Minibinder substitutions against a Staphylococcus DUF4411 family protein

Target, the DUF4411 family protein: MQNNHSENFILDSNCFITPSNEFYNFNLVPTFWKRLEDNNNYKFLNIIDRVKDEICREDDDDDKDDIQKWIESHFKGNIINTYDKEVLDNYRKVLSYVQNCGLYKENAFYQWSNIKVADPWLIATAMKYNYTIVTFEKRGNLQINNKTKSAKIPNVCDHFNVKCCSLYEMMSKLGIII

Starting binder: NEPDEPPLDDDEAEIAIELLLAAIEDGNRKLALPLGWNLATSEIFKDFLRENGFDPDGDTRRAAEDFIDRKLAQ

Computed backbone of the complex, before any changes:
Amino acid sequence: MQNNHSENFILDSNCFITPSNEFYNFNLVPTFWKRLEDNNNYKFLNIIDRVKDEICREDDDDDKDDIQKWIESHFKGNIINTYDKEVLDNYRKVLSYVQNCGLYKENAFYQWSNIKVADPWLIATAMKYNYTIVTFEKRGNLQINNKTKSAKIPNVCDHFNVKCCSLYEMMSKLGIII
Amino acid sequence: NEPDEPPLDDDEAEIAIELLLAAIEDGNRKLALPLGWNLATSEIFKDFLRENGFDPDGDTRRAAEDFIDRKLAQ
Repeated sequence: MQNNHSENFILDSNCFITPSNEFYNFNLVPTFWKRLEDNNNYKFLNIIDRVKDEICREDDDDDKDDIQKWIESHFKGNIINTYDKEVLDNYRKVLSYVQNCGLYKENAFYQWSNIKVADPWLIATAMKYNYTIVTFEKRGNLQINNKTKSAKIPNVCDHFNVKCCSLYEMMSKLGIII
Repeated sequence: NEPDEPPLDDDEAEIAIELLLAAIEDGNRKLALPLGWNLATSEIFKDFLRENGFDPDGDTRRAAEDFIDRKLAQ
């Protein structure tokens, strides 16, 4: 359902990688990618610099895959610089929560504490801008007596009151119909 | 022995040092340690450790841990 106000979305890497490899292949369903470029849509799409860097790893054009080429040449949304005092403060809060809340095994914390892992940066950025995170991740079952091996974006978002939605929920809200 | 990821570039290292120092100011050793470990291959961080009186040659992770523990003890 189209609503009558603008919601801003911030997308994880899999919001581009999974569609390109599976249901919205560029050669078979170019319409999905064109709809992300529409004047009515692109203004509400945000990615952090670290997500762009995960996707855009190759320097030589001959080595670039279709999604890197699309991000570099066609993505019209905002690329947000995570080097920002409030984002850095939020990032430490996110990691401290995963470390100290008692719901996660120590390895889950160490995985997220790798500075190149984008998930905690994505949450930290969404906290600052009040953006809705778009992800394929599903909430895990959190139990204090059976700690979870992996932190999931939706579970951590719940603690920080950050909204999450699926790619399909974003498409519905933007009126993207294939 | 092979690295899992590319090493931090200079800008990433500067950010990680800032986060490390903030974690130390927070008194959070458990967060400071992995931030220091992320920095172990960074030449900027090795220079930072030398400037602070720690020898990163041989075992940069140990030097980082020693730096963290000294700062937390202050």

All structures and changes in binding described here are computed predictions, not measurements.

1. Binder E18 hydrogen-bonds to target Y83, and binder A22 rests against target R92. Would the first-helix mutant E18→D/A22→G be preferred over the starting design? Prediction: Yes, it binds far better and becomes the working design. D18 keeps the hydrogen bond, G22 only grazes R92, and binder I15 gains contact with target I115 and W121. Shorter residues may let the helix settle more snugly, but neither substitution can be credited alone.

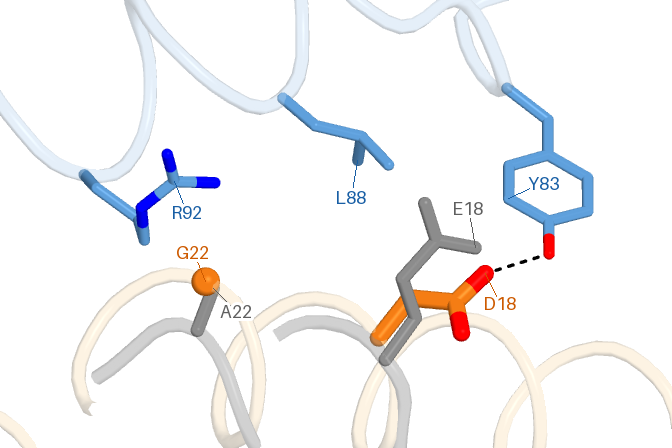
E18→D/A22→G, with old side chains in gray, new ones in orange, and target Y83, L88 and R92 in blue. Dashes in these pictures mark polar contacts in a single prediction; the text goes by what most predictions agree on, which may be fewer bonds.

2. Binder G22 grazes target R92, while K30, in the binder's second helix, hydrogen-bonds to target Q99 and N100. Would G22→D/K30→Y be worth keeping? Prediction: No, binding declines sharply. The mutant has no reliable modelled placement, so contacts cannot show which substitution is responsible.

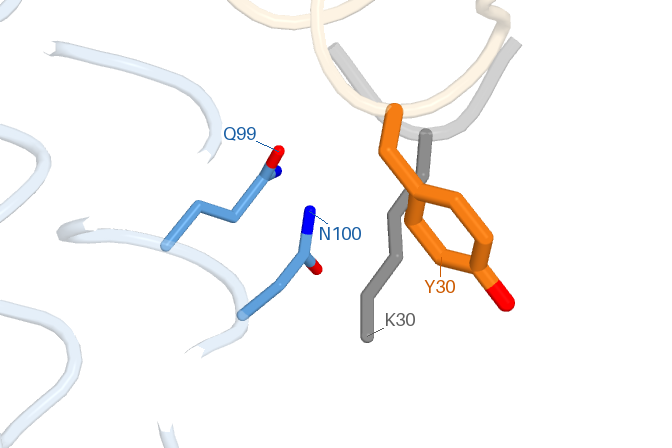
K30→Y, laid onto the earlier design's pose, with target Q99 and N100.

3. Binder K30 lies against target Q99, bonding to it through the backbone, and also reaches target N100. Would you expect K30→G to loosen the binder's hold? Prediction: No, the hold is about the same, and the working design keeps K30. Glycine only brushes target Q99 and F109, suggesting that the lysine side chain adds little.

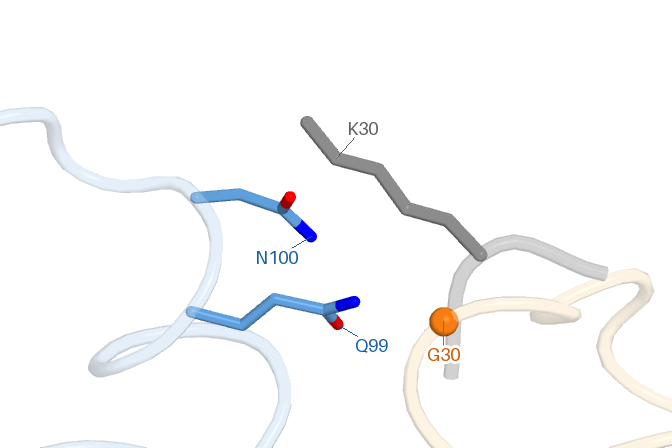
K30→G beside target Q99 and N100.

4. In the binder's first helix, I15 nestles against target Y83, I115 and W121. Could I15→N cost some grip? Prediction: Yes, the grip loosens. Of those partners, asparagine retains only Y83, and binder D18 loses its contact with that tyrosine. A polar amide probably covers this hydrophobic patch less well than isoleucine.

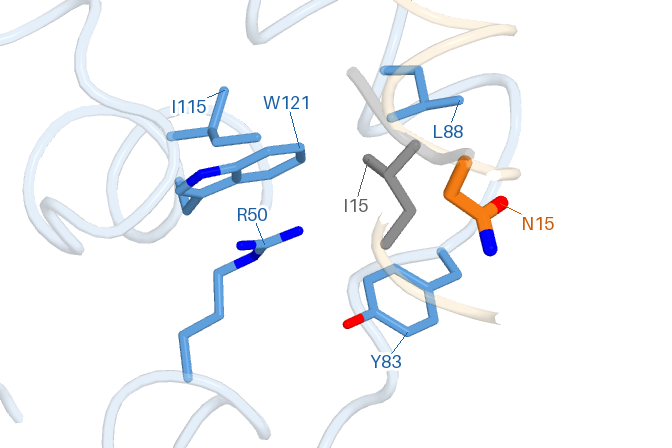
I15→N near target Y83, I115 and W121.

5. In the binder's second helix, L31 sits against target R92, L95 and F109. Would L31→S be preferred over the working design? Prediction: No, the working design binds far better. Serine hydrogen-bonds to target Q99 but gives up leucine's packing, which the new bond apparently cannot replace.

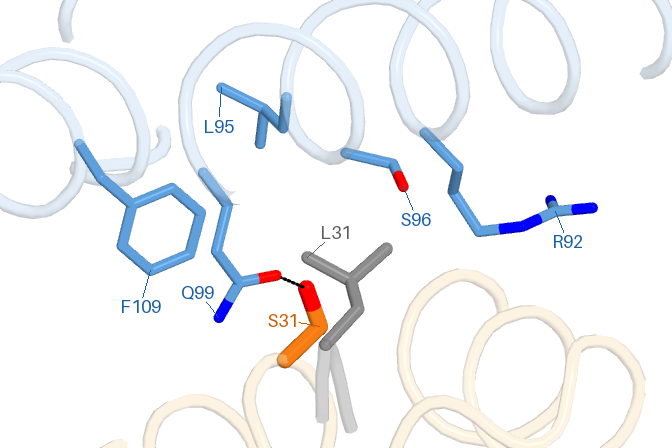
L31→S with target R92, L95, Q99 and F109.

6. Binder E12 lightly touches target I115 and K116, and L19, also in the first helix, fits against target L88, Y91 and W121. Would E12→Q/L19→W be worth adopting? Prediction: No, binding falls steeply. No dependable bound arrangement emerges. Tryptophan may be too bulky for leucine's site, though its effect is not separated from that of E12→Q.

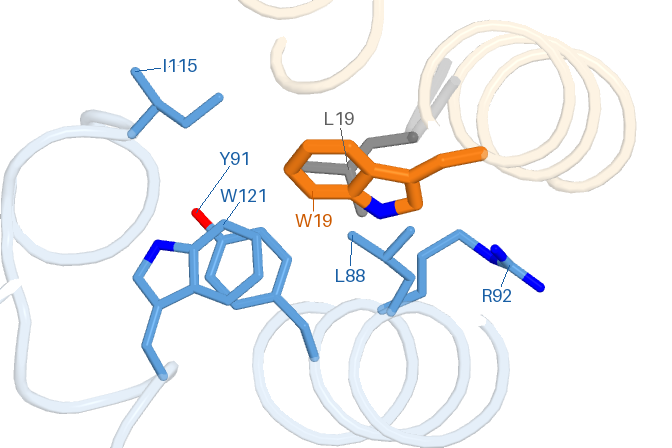
L19→W among target L88, Y91, R92 and W121.

7. Binder L31 touches the positively charged R92 of the target as well as its nonpolar L95 and F109. Would you expect L31→E to loosen the hold? Prediction: Yes, it loosens greatly. Glutamate forms a salt bridge with R92, but the hydrophobic packing disappears, as do binder K30's hydrogen bonds. As with serine, a polar contact seems a poor trade here.

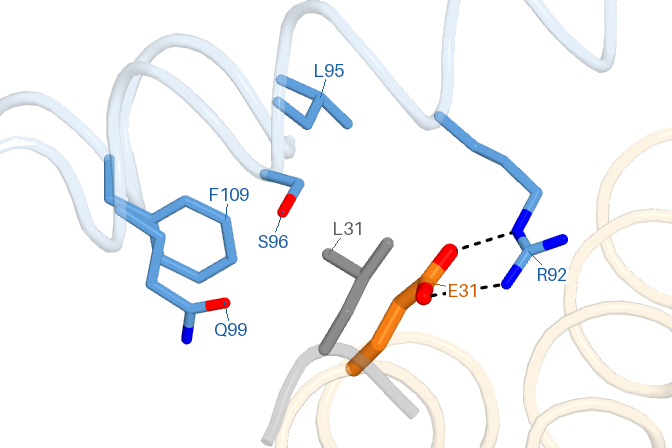
L31→E with target R92, L95 and F109.

8. Binder L19 meets target L88, Y91 and W121, while binder D26 forms a salt bridge with target R92. Could L19→E/D26→E weaken the grip? Prediction: Yes, severely. The binder's position on the target becomes uncertain. Placing a charge among hydrophobic side chains is the likelier cause, although the longer acid at 26 may contribute.

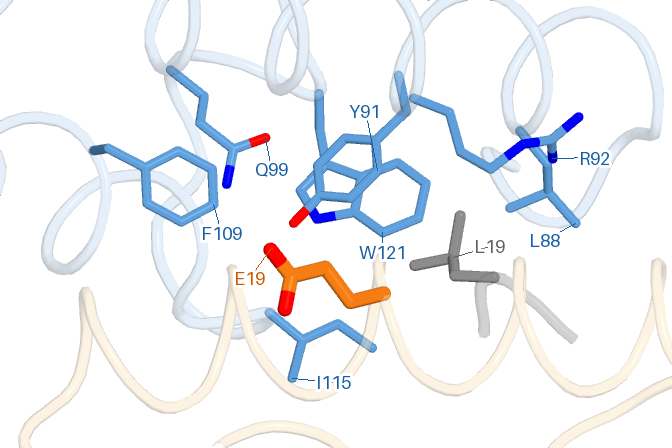
L19→E, overlaid on the earlier design's pose, with target L88, Y91, R92 and W121.

9. Binder L19 contacts target L88 and the rings of target Y91 and W121. Would L19→Y alone engage the target better than the working design? Prediction: No, it binds far worse. No convincing complex is modelled. Even among aromatic neighbours, tyrosine's rigid ring and hydroxyl probably fit poorly where a compact, nonpolar leucine sits.

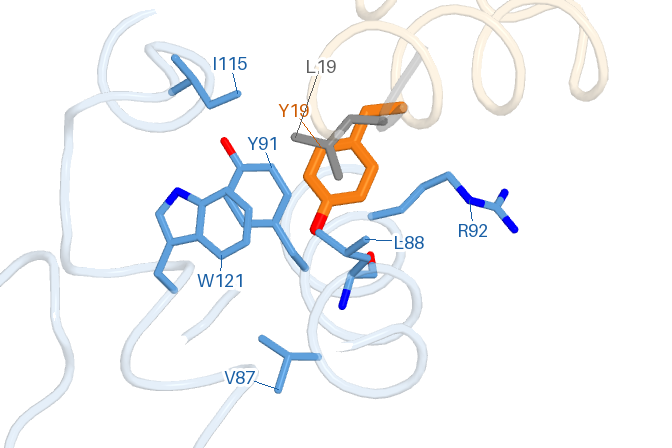
L19→Y among target V87, L88, Y91 and W121.

10. Binder G22 makes only glancing contact with target R92. Would G22→D be worth keeping on its own? Prediction: No, binding declines greatly. Aspartate packs against R92 and forms a salt bridge with it, but also comes close to target D89. Repulsion between the acids may outweigh the bridge, and could also account for mutant 2.

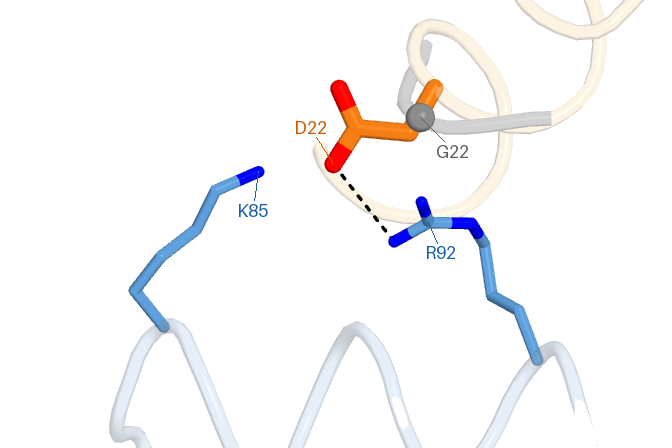
G22→D beside target K85 and R92.

11. In the binder's N-terminal loop, E5 hydrogen-bonds to target N114. Would you expect E5→Y to loosen the hold? Prediction: No, it tightens it, and this mutant becomes the working design. Tyrosine lies against target Y110, S113 and N114 and hydrogen-bonds to the backbone of Y110, while binder P3 and P6 gain packing contacts. The ring probably helps anchor the loop by offering a broad surface along with a polar tip.

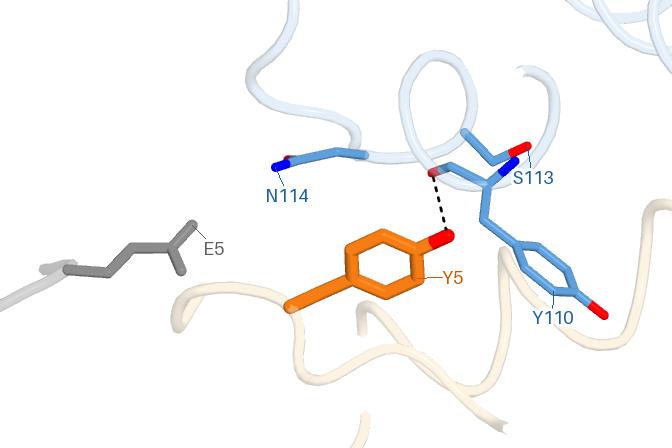
E5→Y, with the old binder laid onto the new pose, near target Y110, S113 and N114.

12. Binder E12 now forms a salt bridge with target K116, and binder G22 still skims target R92. Could E12→K/G22→N cost some grip? Prediction: No, the grip stays much as before, and the pair is not carried forward. Lysine finds a different salt-bridge partner, target D53, and asparagine rests on R92. Unless the substitutions offset each other, this suggests that aspartate's drawback at 22 is charge more than size.

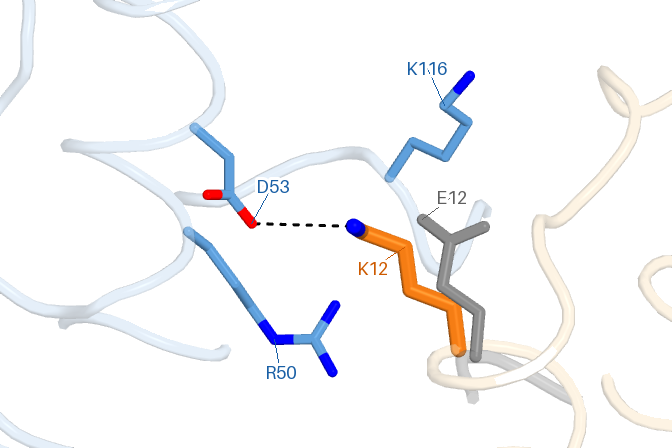
E12→K with target R50, D53 and K116.

13. In the binder's second helix, L35 just reaches target I115. Would L35→I be preferred over the working design? Prediction: No, neither binds appreciably better, so L35 stays. Isoleucine makes no consistent contact with the target, and this position probably lies too near the edge of the interface for so mild a change to matter.

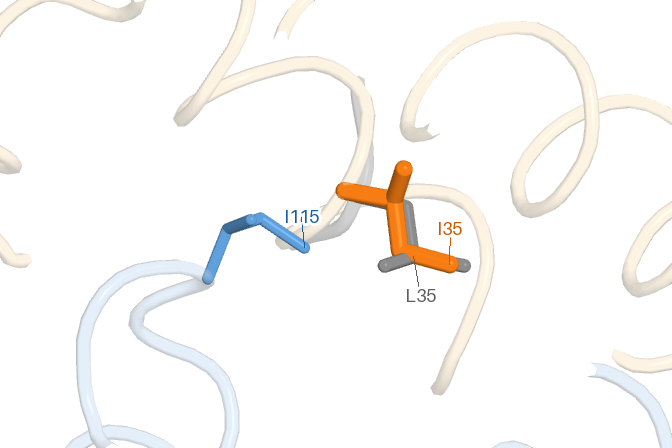
L35→I and target I115.

14. Binder L31 still rests on target R92, L95 and F109. Would L31→K be worth adopting? Prediction: No, binding drops sharply. The mutant cannot be placed on the target with confidence. Lysine may be repelled by R92, but the simplest explanation covering serine, glutamate and lysine is the loss of leucine's hydrophobic fit.

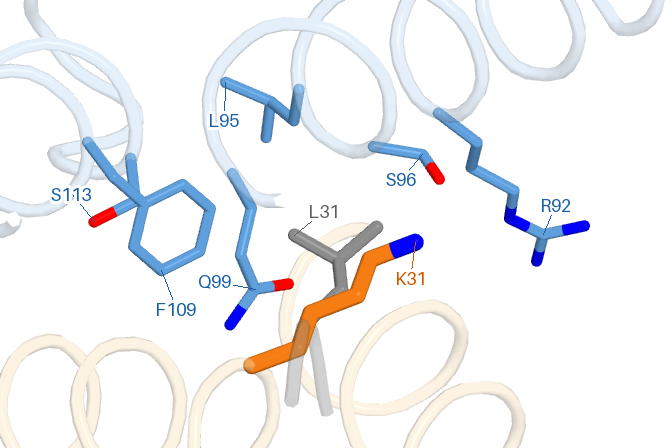
L31→K near target R92, L95, Q99 and F109.

15. Binder L19 is tucked against target L88, Y91, R92 and W121. Would you expect L19→R to loosen the hold? Prediction: Yes, by a wide margin. No trustworthy binding geometry results. A long, positive side chain probably suits neither the hydrophobic pocket nor the neighbouring R92.

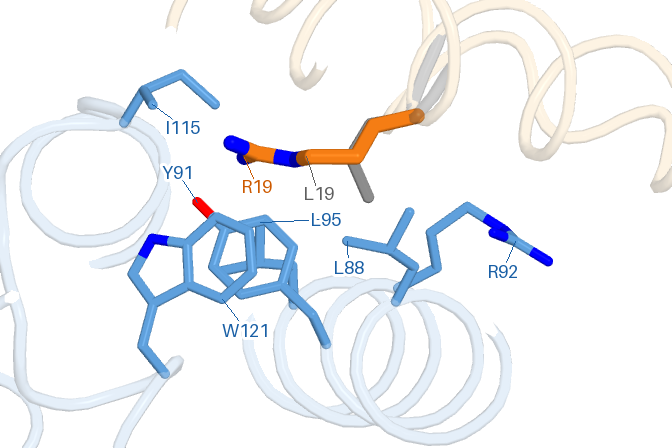
L19→R, set onto the earlier design's pose, with target L88, Y91, R92 and W121.

16. Binder loop residue L8 leans on target I115 and K116, and binder D18 hydrogen-bonds to target Y83. Could L8→H/D18→M cost some grip? Prediction: Yes, the grip loosens. Histidine keeps only I115, and methionine loses the hydrogen bond, scarcely reaching target Y83 and L88. Binder Y5 also loses its bond to target Y110 and part of its packing. A shifted loop, the missing bond to Y83, or both may be responsible.

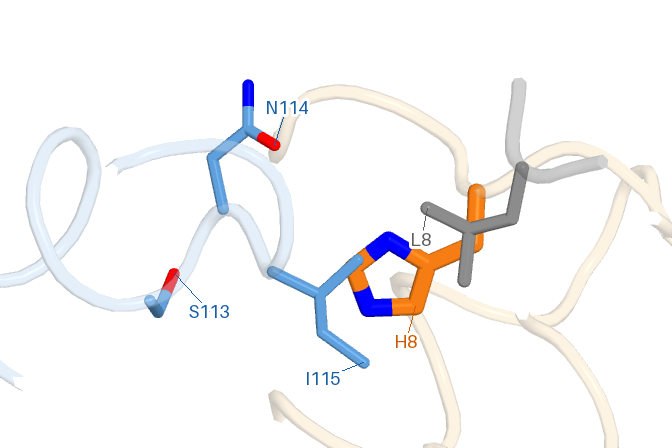
L8→H, with the old binder laid onto the new pose, beside target S113, N114 and I115.

The best design of the series carries E5→Y/E18→D/A22→G and is predicted to bind far better than the starting binder.

Final sequence: NEPDYPPLDDDEAEIAIDLLLGAIEDGNRKLALPLGWNLATSEIFKDFLRENGFDPDGDTRRAAEDFIDRKLAQ

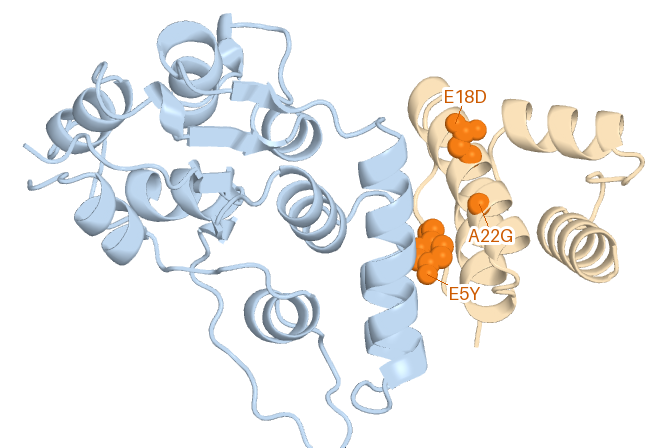
The whole final complex, with the target in pale blue, the binder in pale orange, and side chains that differ from the start as orange spheres.

Against this target, the predictions favor a core of medium-sized aliphatic side chains: binder L19 against target L88, Y91 and W121, binder L31 against target R92, L95 and F109, and binder I15 against target Y83 and W121. Around that core, they favor tyrosine at binder position 5, reaching target Y110, S113 and N114, and aspartate at 18, bonded to target Y83, in combination with glycine at 22. Binder D26, N28 and N38 add modelled polar contacts whose individual worth is untested, while positions 12, 30 and 35 appear to tolerate some change.

The predictions disfavor polar or charged replacements in the binder's core, large aromatics at 19, aspartate at 22 near target D89, and the L8→H/D18→M pair. Where a new hydrogen bond or salt bridge comes at the price of core packing or brings like charges together, predicted binding is much weaker.